The target is thioredoxin from Alteribacillus.

Target sequence: MENETSILLFSKEENLYEEKPYYQALLHLNKQCGNEEMNIKIVSANNNDLVKYLGIKTFPSLYVMEGKNMQSVYEGEADSFNIETFLKKNIRCEKGKEMND

Starting nanobody (VHH), with both chains numbered sequentially rather than by an antibody scheme: QVQLQESGGGLVQSGGSLRLSCAASRNIDEDFMMGWYRQAPGNQRELVASIVLLGYTYYVDSVKGRFTISRDIAENTVYLQMNSLNPEDTAVYYCKGLDLARDDDPDYWGKGTQVTVSS

Predicted starting complex, target first:
Amino acid sequence: MENETSILLFSKEENLYEEKPYYQALLHLNKQCGNEEMNIKIVSANNNDLVKYLGIKTFPSLYVMEGKNMQSVYEGEADSFNIETFLKKNIRCEKGKEMND
Amino acid sequence: QVQLQESGGGLVQSGGSLRLSCAASRNIDEDFMMGWYRQAPGNQRELVASIVLLGYTYYVDSVKGRFTISRDIAENTVYLQMNSLNPEDTAVYYCKGLDLARDDDPDYWGKGTQVTVSS
């Protein structure tokens, strides 16, 4: 129950064009991993409640959460291959070619 | 290549409403994100509202509560409902698409549609 995997993309809406590789990676993950226990959320930088609560300072930032616990963060280059690699290492997914974690 | 065509602009009195449409030449399902931008004379083009992955929507603070972005997937069209318009909303409004299925998507802006709000 509290072990639900959540993937949160903290995004600046004025930077959507520069953030495209993050969205591409999330779209691909969503298509590969139809697991109901995974929940992808897009959180605006203008959402003061959650951004303030978590102390988010870097945009875009990609957080992998297990329940309330932060497991990993990606804030690297906007490169869909690198972002997908990060997600594959940190997300368990039964649909993909070799999701054996 | 995606083509976008804006319509629905015009002249309206302060406090009035307009609905802008942006018709896309392809399916606008979950792999196509769209946004509305505007440019007043002498200013840079600015984001107004967008609809992104999984149907999440964003609005700039100056239009929040007055403007609503929505889409009709069957019609391949994105709308911007603009209520409580004031003269500072006067601008040419453009839509821009972002195709997540392509790495080399050409940058395309429509011709724009003029919105003029009289006092």

All structures and changes in binding described here are computed predictions, not measurements.

We begin with D107→V in the binder's CDR3, where the aspartate only grazes target Y17. Predicted affinity is essentially unchanged. The valine rests against Y17, but binder K96 loses its own contact with that ring, so one contact probably just replaces another. The starting design remains the current lead, and a mutant takes its place only by improving on it.

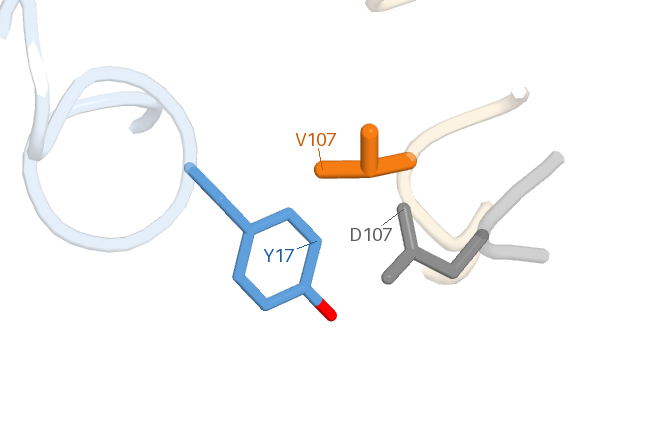
D107→V beside target Y17, with the old binder laid onto the new pose, the old side chain gray, the new one orange and the target's residues blue. Only one of the repeated predictions is pictured each time, with dashes for its possible hydrogen bonds; some don't hold up in repeat predictions, and the text doesn't count them.

In CDR2, L54→F replaces a leucine that lies against target I40. Predicted affinity increases. The phenylalanine keeps I40 and also reaches target N30, which suggests that the larger ring fills more of the space between a strand and a helix of the target. This mutant becomes the current lead.

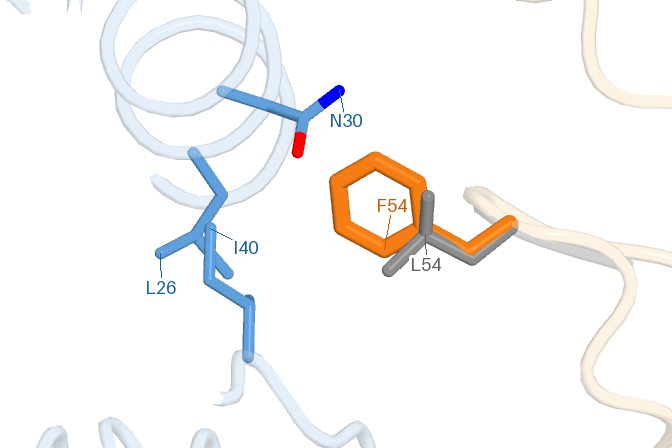
L54→F with target L26, N30 and I40.

Next door, L53→M changes a leucine that sits against the target's helical residues Y23, L26 and L27. The predicted effect is negative. Methionine touches the same residues, so the contacts alone do not explain the loss. A branched leucine may fit this hydrophobic surface better than a flexible chain does.

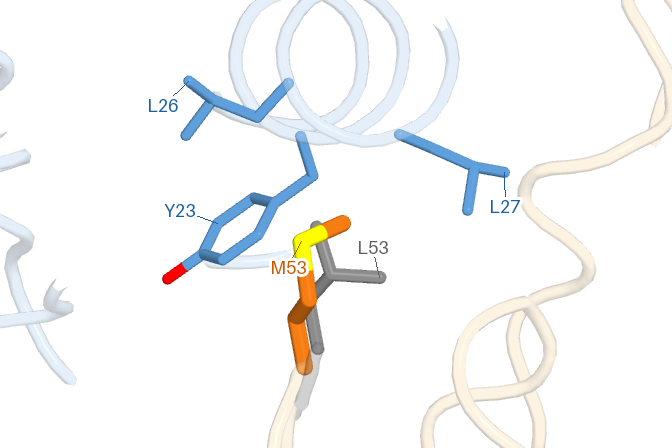
L53→M with target Y23, L26 and L27.

Binder L100, in CDR3, contacts target Y23, Q24 and L27 and makes a backbone hydrogen bond to Q24. With L100→Q, predicted affinity decreases sharply. The mutant cannot be placed reliably on the target, so its contacts are unknown. A polar amide is plausibly a poor partner for the nonpolar surfaces of Y23 and L27.

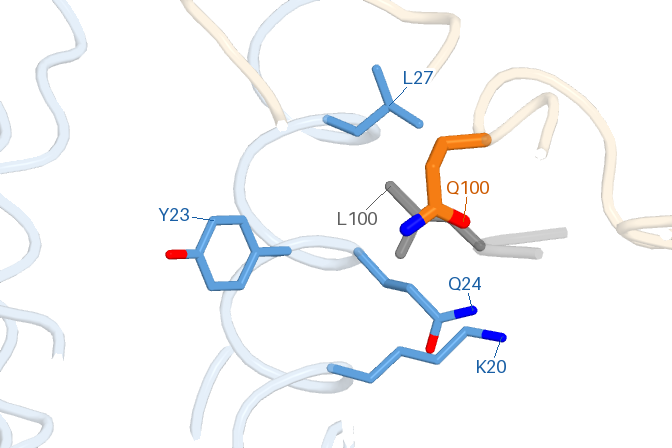
L100→Q with target K20, Y23, Q24 and L27.

M33→F + L53→M + R102→N alters all three CDRs. In the current lead, M33 touches target Y23, L53 covers target Y23, L26 and L27, and R102 has a backbone hydrogen bond to target K20. The mutant is a poorer predicted binder. F33 and M53 keep the same partners, N102 only brushes K20, binder L100 trades L27 for K20, and binder D107 picks up target Y17. L53→M was unfavorable alone and may account for the loss, so we cannot judge the other two swaps.

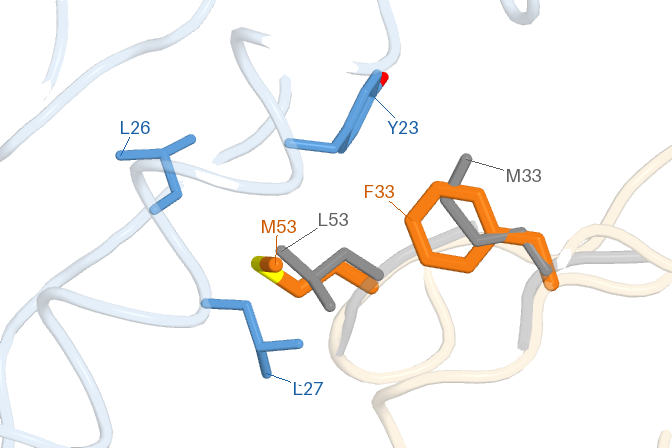
L53→M and M33→F with target Y23, L26 and L27.

L98→F enlarges a CDR3 leucine that meets target L16, Y17 and K20. The predicted effect is neutral. The ring keeps L16 and Y17 but gives up K20, and binder Y58 loses target S44. The extra bulk seems to be tolerated without improving the fit, and the leucine stays.

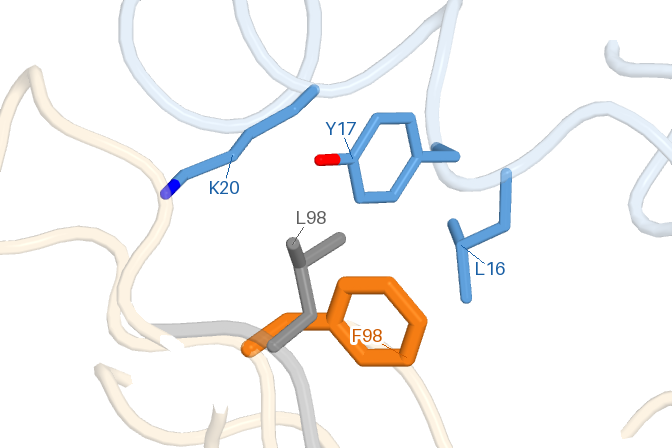
L98→F with target L16, Y17 and K20.

Back in CDR2, F54→N puts a small amide in place of the ring that spans target N30 and I40. The predicted effect is strongly negative, and no dependable bound arrangement emerges. Asparagine presumably cannot supply the hydrophobic surface that I40 favors.

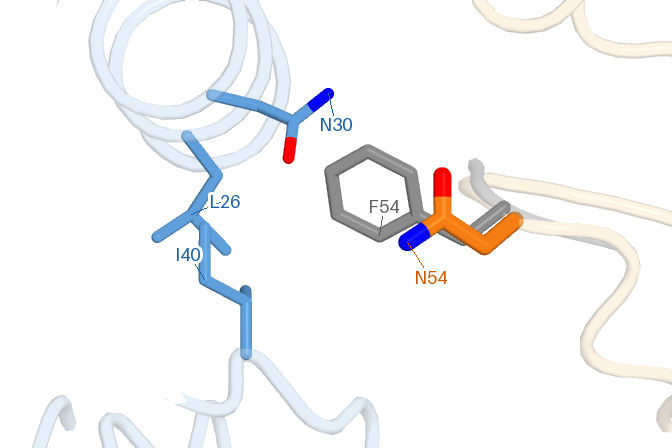
F54→N, laid onto the earlier design's pose, with target L26, N30 and I40.

F54→V exchanges the same ring, against target N30 and I40, for a small nonpolar side chain. This mutant is a far poorer predicted binder, again with no trustworthy placement. Hydrophobicity alone appears insufficient: valine is shorter than either leucine or phenylalanine and probably lacks the reach.

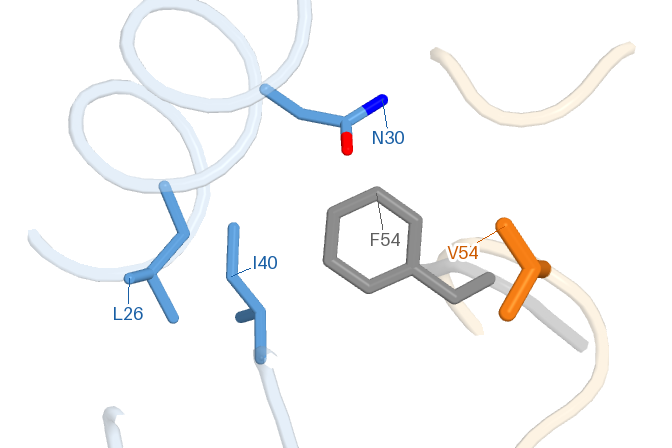
F54→V, laid onto the earlier design's pose, with target L26, N30 and I40.

F54→Y adds a hydroxyl to the ring that contacts target N30 and I40. Predicted affinity decreases. Tyrosine holds on to I40 but loses N30, perhaps because the ring shifts to accommodate the hydroxyl. Together, the swaps at this position suggest a preference for a large, wholly nonpolar side chain, and F54 is retained.

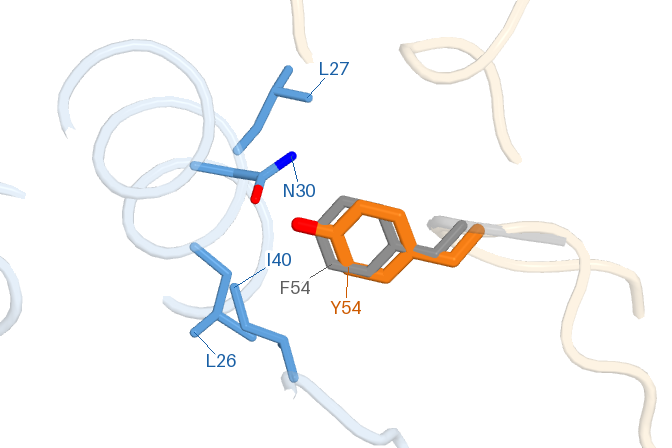
F54→Y with target L26, L27, N30 and I40.

Now consider Y56→F + L98→F + D105→Y. In CDR2, Y56 lies along target K41 and I42. In CDR3, L98 meets target L16, Y17 and K20, while D105 forms a salt bridge with K20. The combined predicted effect is negative. F56 keeps its partners, F98 retains only L16, and Y105 contacts target K20, P21 and Q24, with a hydrogen bond to Q24. Binder L100 gains K20, but the salt bridge is gone, as is binder R102's backbone hydrogen bond to that lysine. These polar losses may outweigh the gains, although no single swap can be blamed.

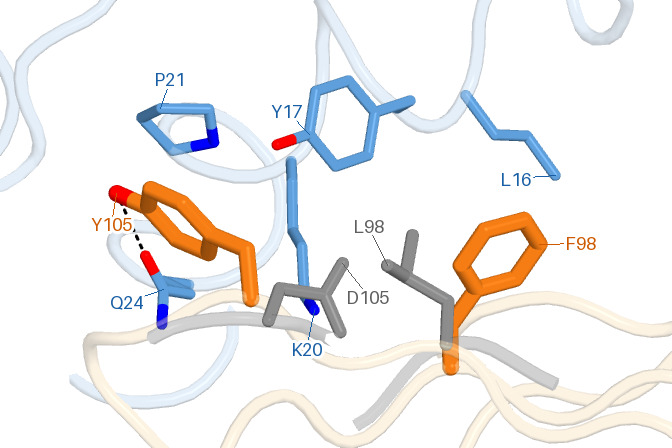
D105→Y and L98→F with target L16, Y17, K20, P21 and Q24.

D107→N removes the charge from a CDR3 residue that has no consistent target contact in the current lead. Predicted affinity stays about level. The asparagine only skims target Y17, probably too lightly to matter, and the swap is not kept.

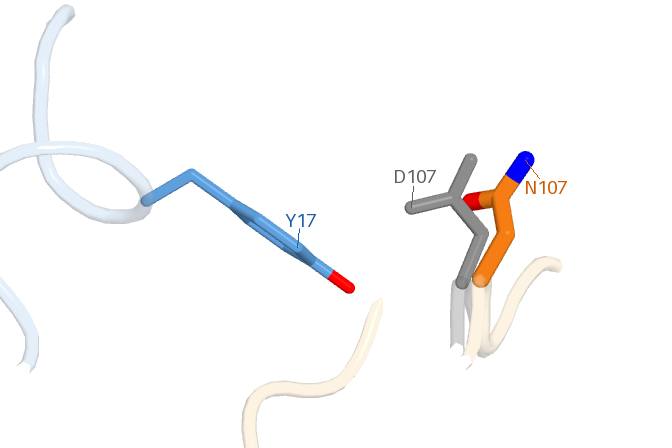
D107→N with target Y17.

In Y56→F + L100→D + D103→V, the original tyrosine touches target K41 and I42, the leucine covers target Y23, Q24 and L27, and the CDR3 aspartate grazes target K20 and Q24. The result is a large decrease in predicted affinity, with a complex too uncertain to read contacts from. Placing a charge against the leucine's hydrophobic patch is a likely cause, given L100→Q, but this mutant does not isolate it.

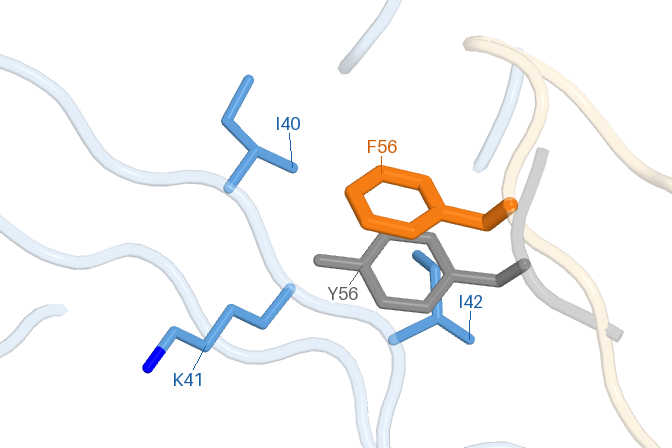
Y56→F with target I40, K41 and I42.

K96→R keeps a positive charge at a CDR3 position in light contact with target Y17. The mutant is neither a better nor a poorer predicted binder. Arginine lies more fully against Y17, but added contact with this ring seems to count for little by itself. The lysine stays.

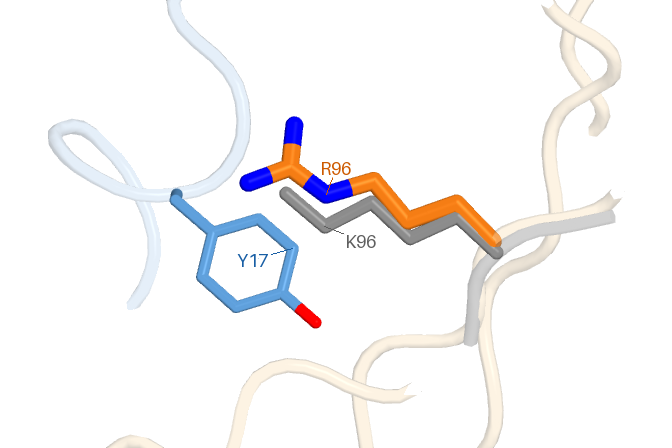
K96→R with target Y17.

Y58→F takes the hydroxyl off a CDR2 tyrosine that hydrogen-bonds to target S11 and Y23 and rests against E13, I42 and S44. The predicted effect is positive. The hydrogen bonds disappear, yet the ring now contacts target S11, E13, I42, V43 and S44. It may settle more closely onto the strand, and the old hydrogen bonds may not have repaid the cost of removing water from the hydroxyl. The current lead now carries L54→F + Y58→F.

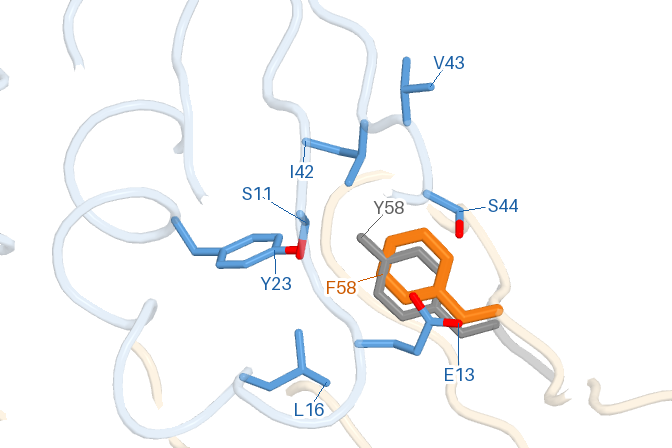
Y58→F with target S11, E13, L16, Y23, I42, V43 and S44.

In CDR1, D31→F replaces an aspartate that just reaches target L27. Predicted affinity decreases. The ring lies against target L27 and K31, but binder L100 loses L27 and binder R102 loses its backbone hydrogen bond to target Q24. The new contacts may come at the expense of CDR3's fit.

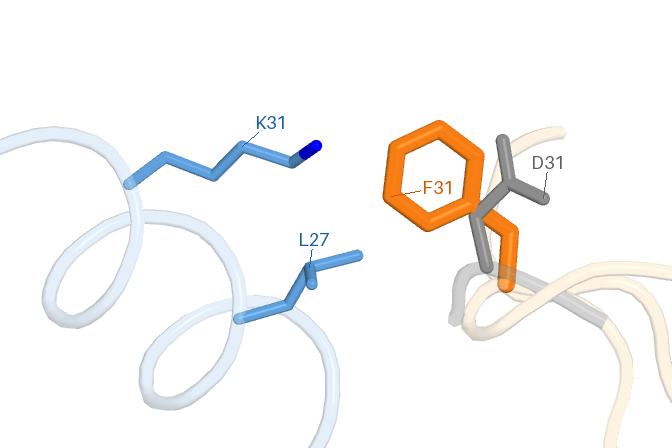
D31→F with target L27 and K31.

K96→F puts an aromatic ring in place of the CDR3 lysine that brushes target Y17. There is little change in predicted affinity. F96 contacts target L16, while binder L98 loses L16 and binder R102 loses its backbone hydrogen bond to target Q24. Gains and losses appear to cancel, and the current lead stands.

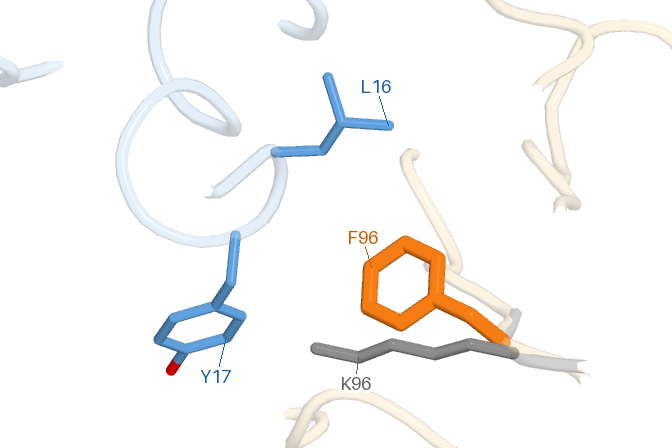
K96→F with target L16 and Y17.

S50→T + L98→F + D107→V combines a CDR2 swap with two in CDR3. Beforehand, S50 lightly touches target E13 and L16, L98 meets L16, Y17 and K20, and D107 grazes Y17. This mutant is a better predicted binder and becomes the current lead. T50 sits against L16, F98 keeps all of the leucine's partners, and V107 contacts Y17. Elsewhere, binder D31, M33 and framework L47 gain target L27, L16 and E14, respectively. Binder F58 loses target S11, L100 loses L27, and R102 loses its backbone hydrogen bond to Q24. Fuller nonpolar coverage of L16 and Y17 may explain the gain. L98→F and D107→V were each neutral in earlier designs and S50→T is untested alone, so the credit belongs to the combination.

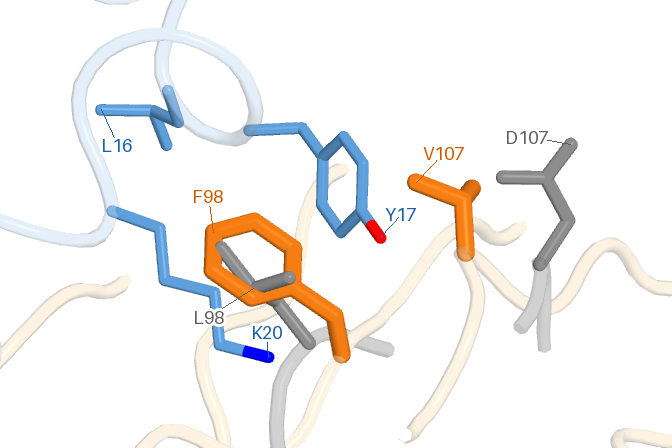
L98→F and D107→V with target L16, Y17 and K20.

The best design overall carries S50→T + L54→F + Y58→F + L98→F + D107→V. It is a far better predicted binder than the starting nanobody, although its interface is modelled with only moderate confidence.

Final sequence: QVQLQESGGGLVQSGGSLRLSCAASRNIDEDFMMGWYRQAPGNQRELVATIVLFGYTFYVDSVKGRFTISRDIAENTVYLQMNSLNPEDTAVYYCKGFDLARDDDPVYWGKGTQVTVSS

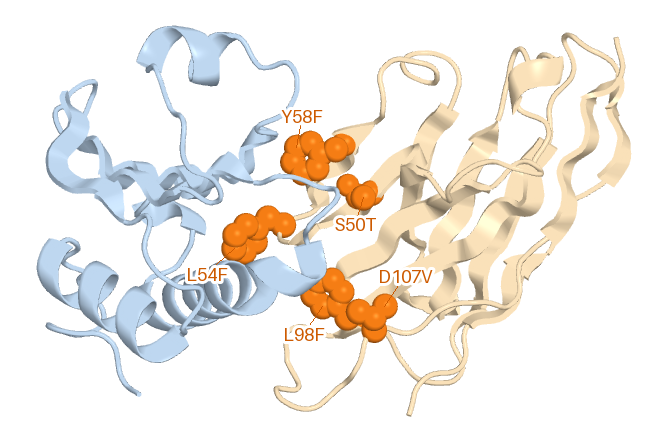
The whole final complex, with the target pale blue, the binder pale orange and the side chains that differ from the start as orange spheres.

Against this target, the predictions favor a largely hydrophobic interface carried by CDR2 and CDR3. In CDR2 they prefer phenylalanine at 54, spanning target N30 and I40, phenylalanine at 58, along target I42 to S44, and leucine at 53, against target Y23, L26 and L27. In CDR3 they favor keeping leucine at 100, beside target Y23 and Q24. Binder T50, F98 and V107 are favored as a set around target L16 and Y17. CDR3's polar contacts with target K20 and Q24 may also help, though no mutant tests them in isolation.

The swaps to avoid, by the same predictions, are small or polar residues at 54, a ring hydroxyl at 54 or 58, methionine at 53, phenylalanine at 31, and polar or probably charged residues at 100. Single swaps at 96, 98 and 107 make little predicted difference, and a new contact tends to offer little when it displaces another binder residue from the same part of the target.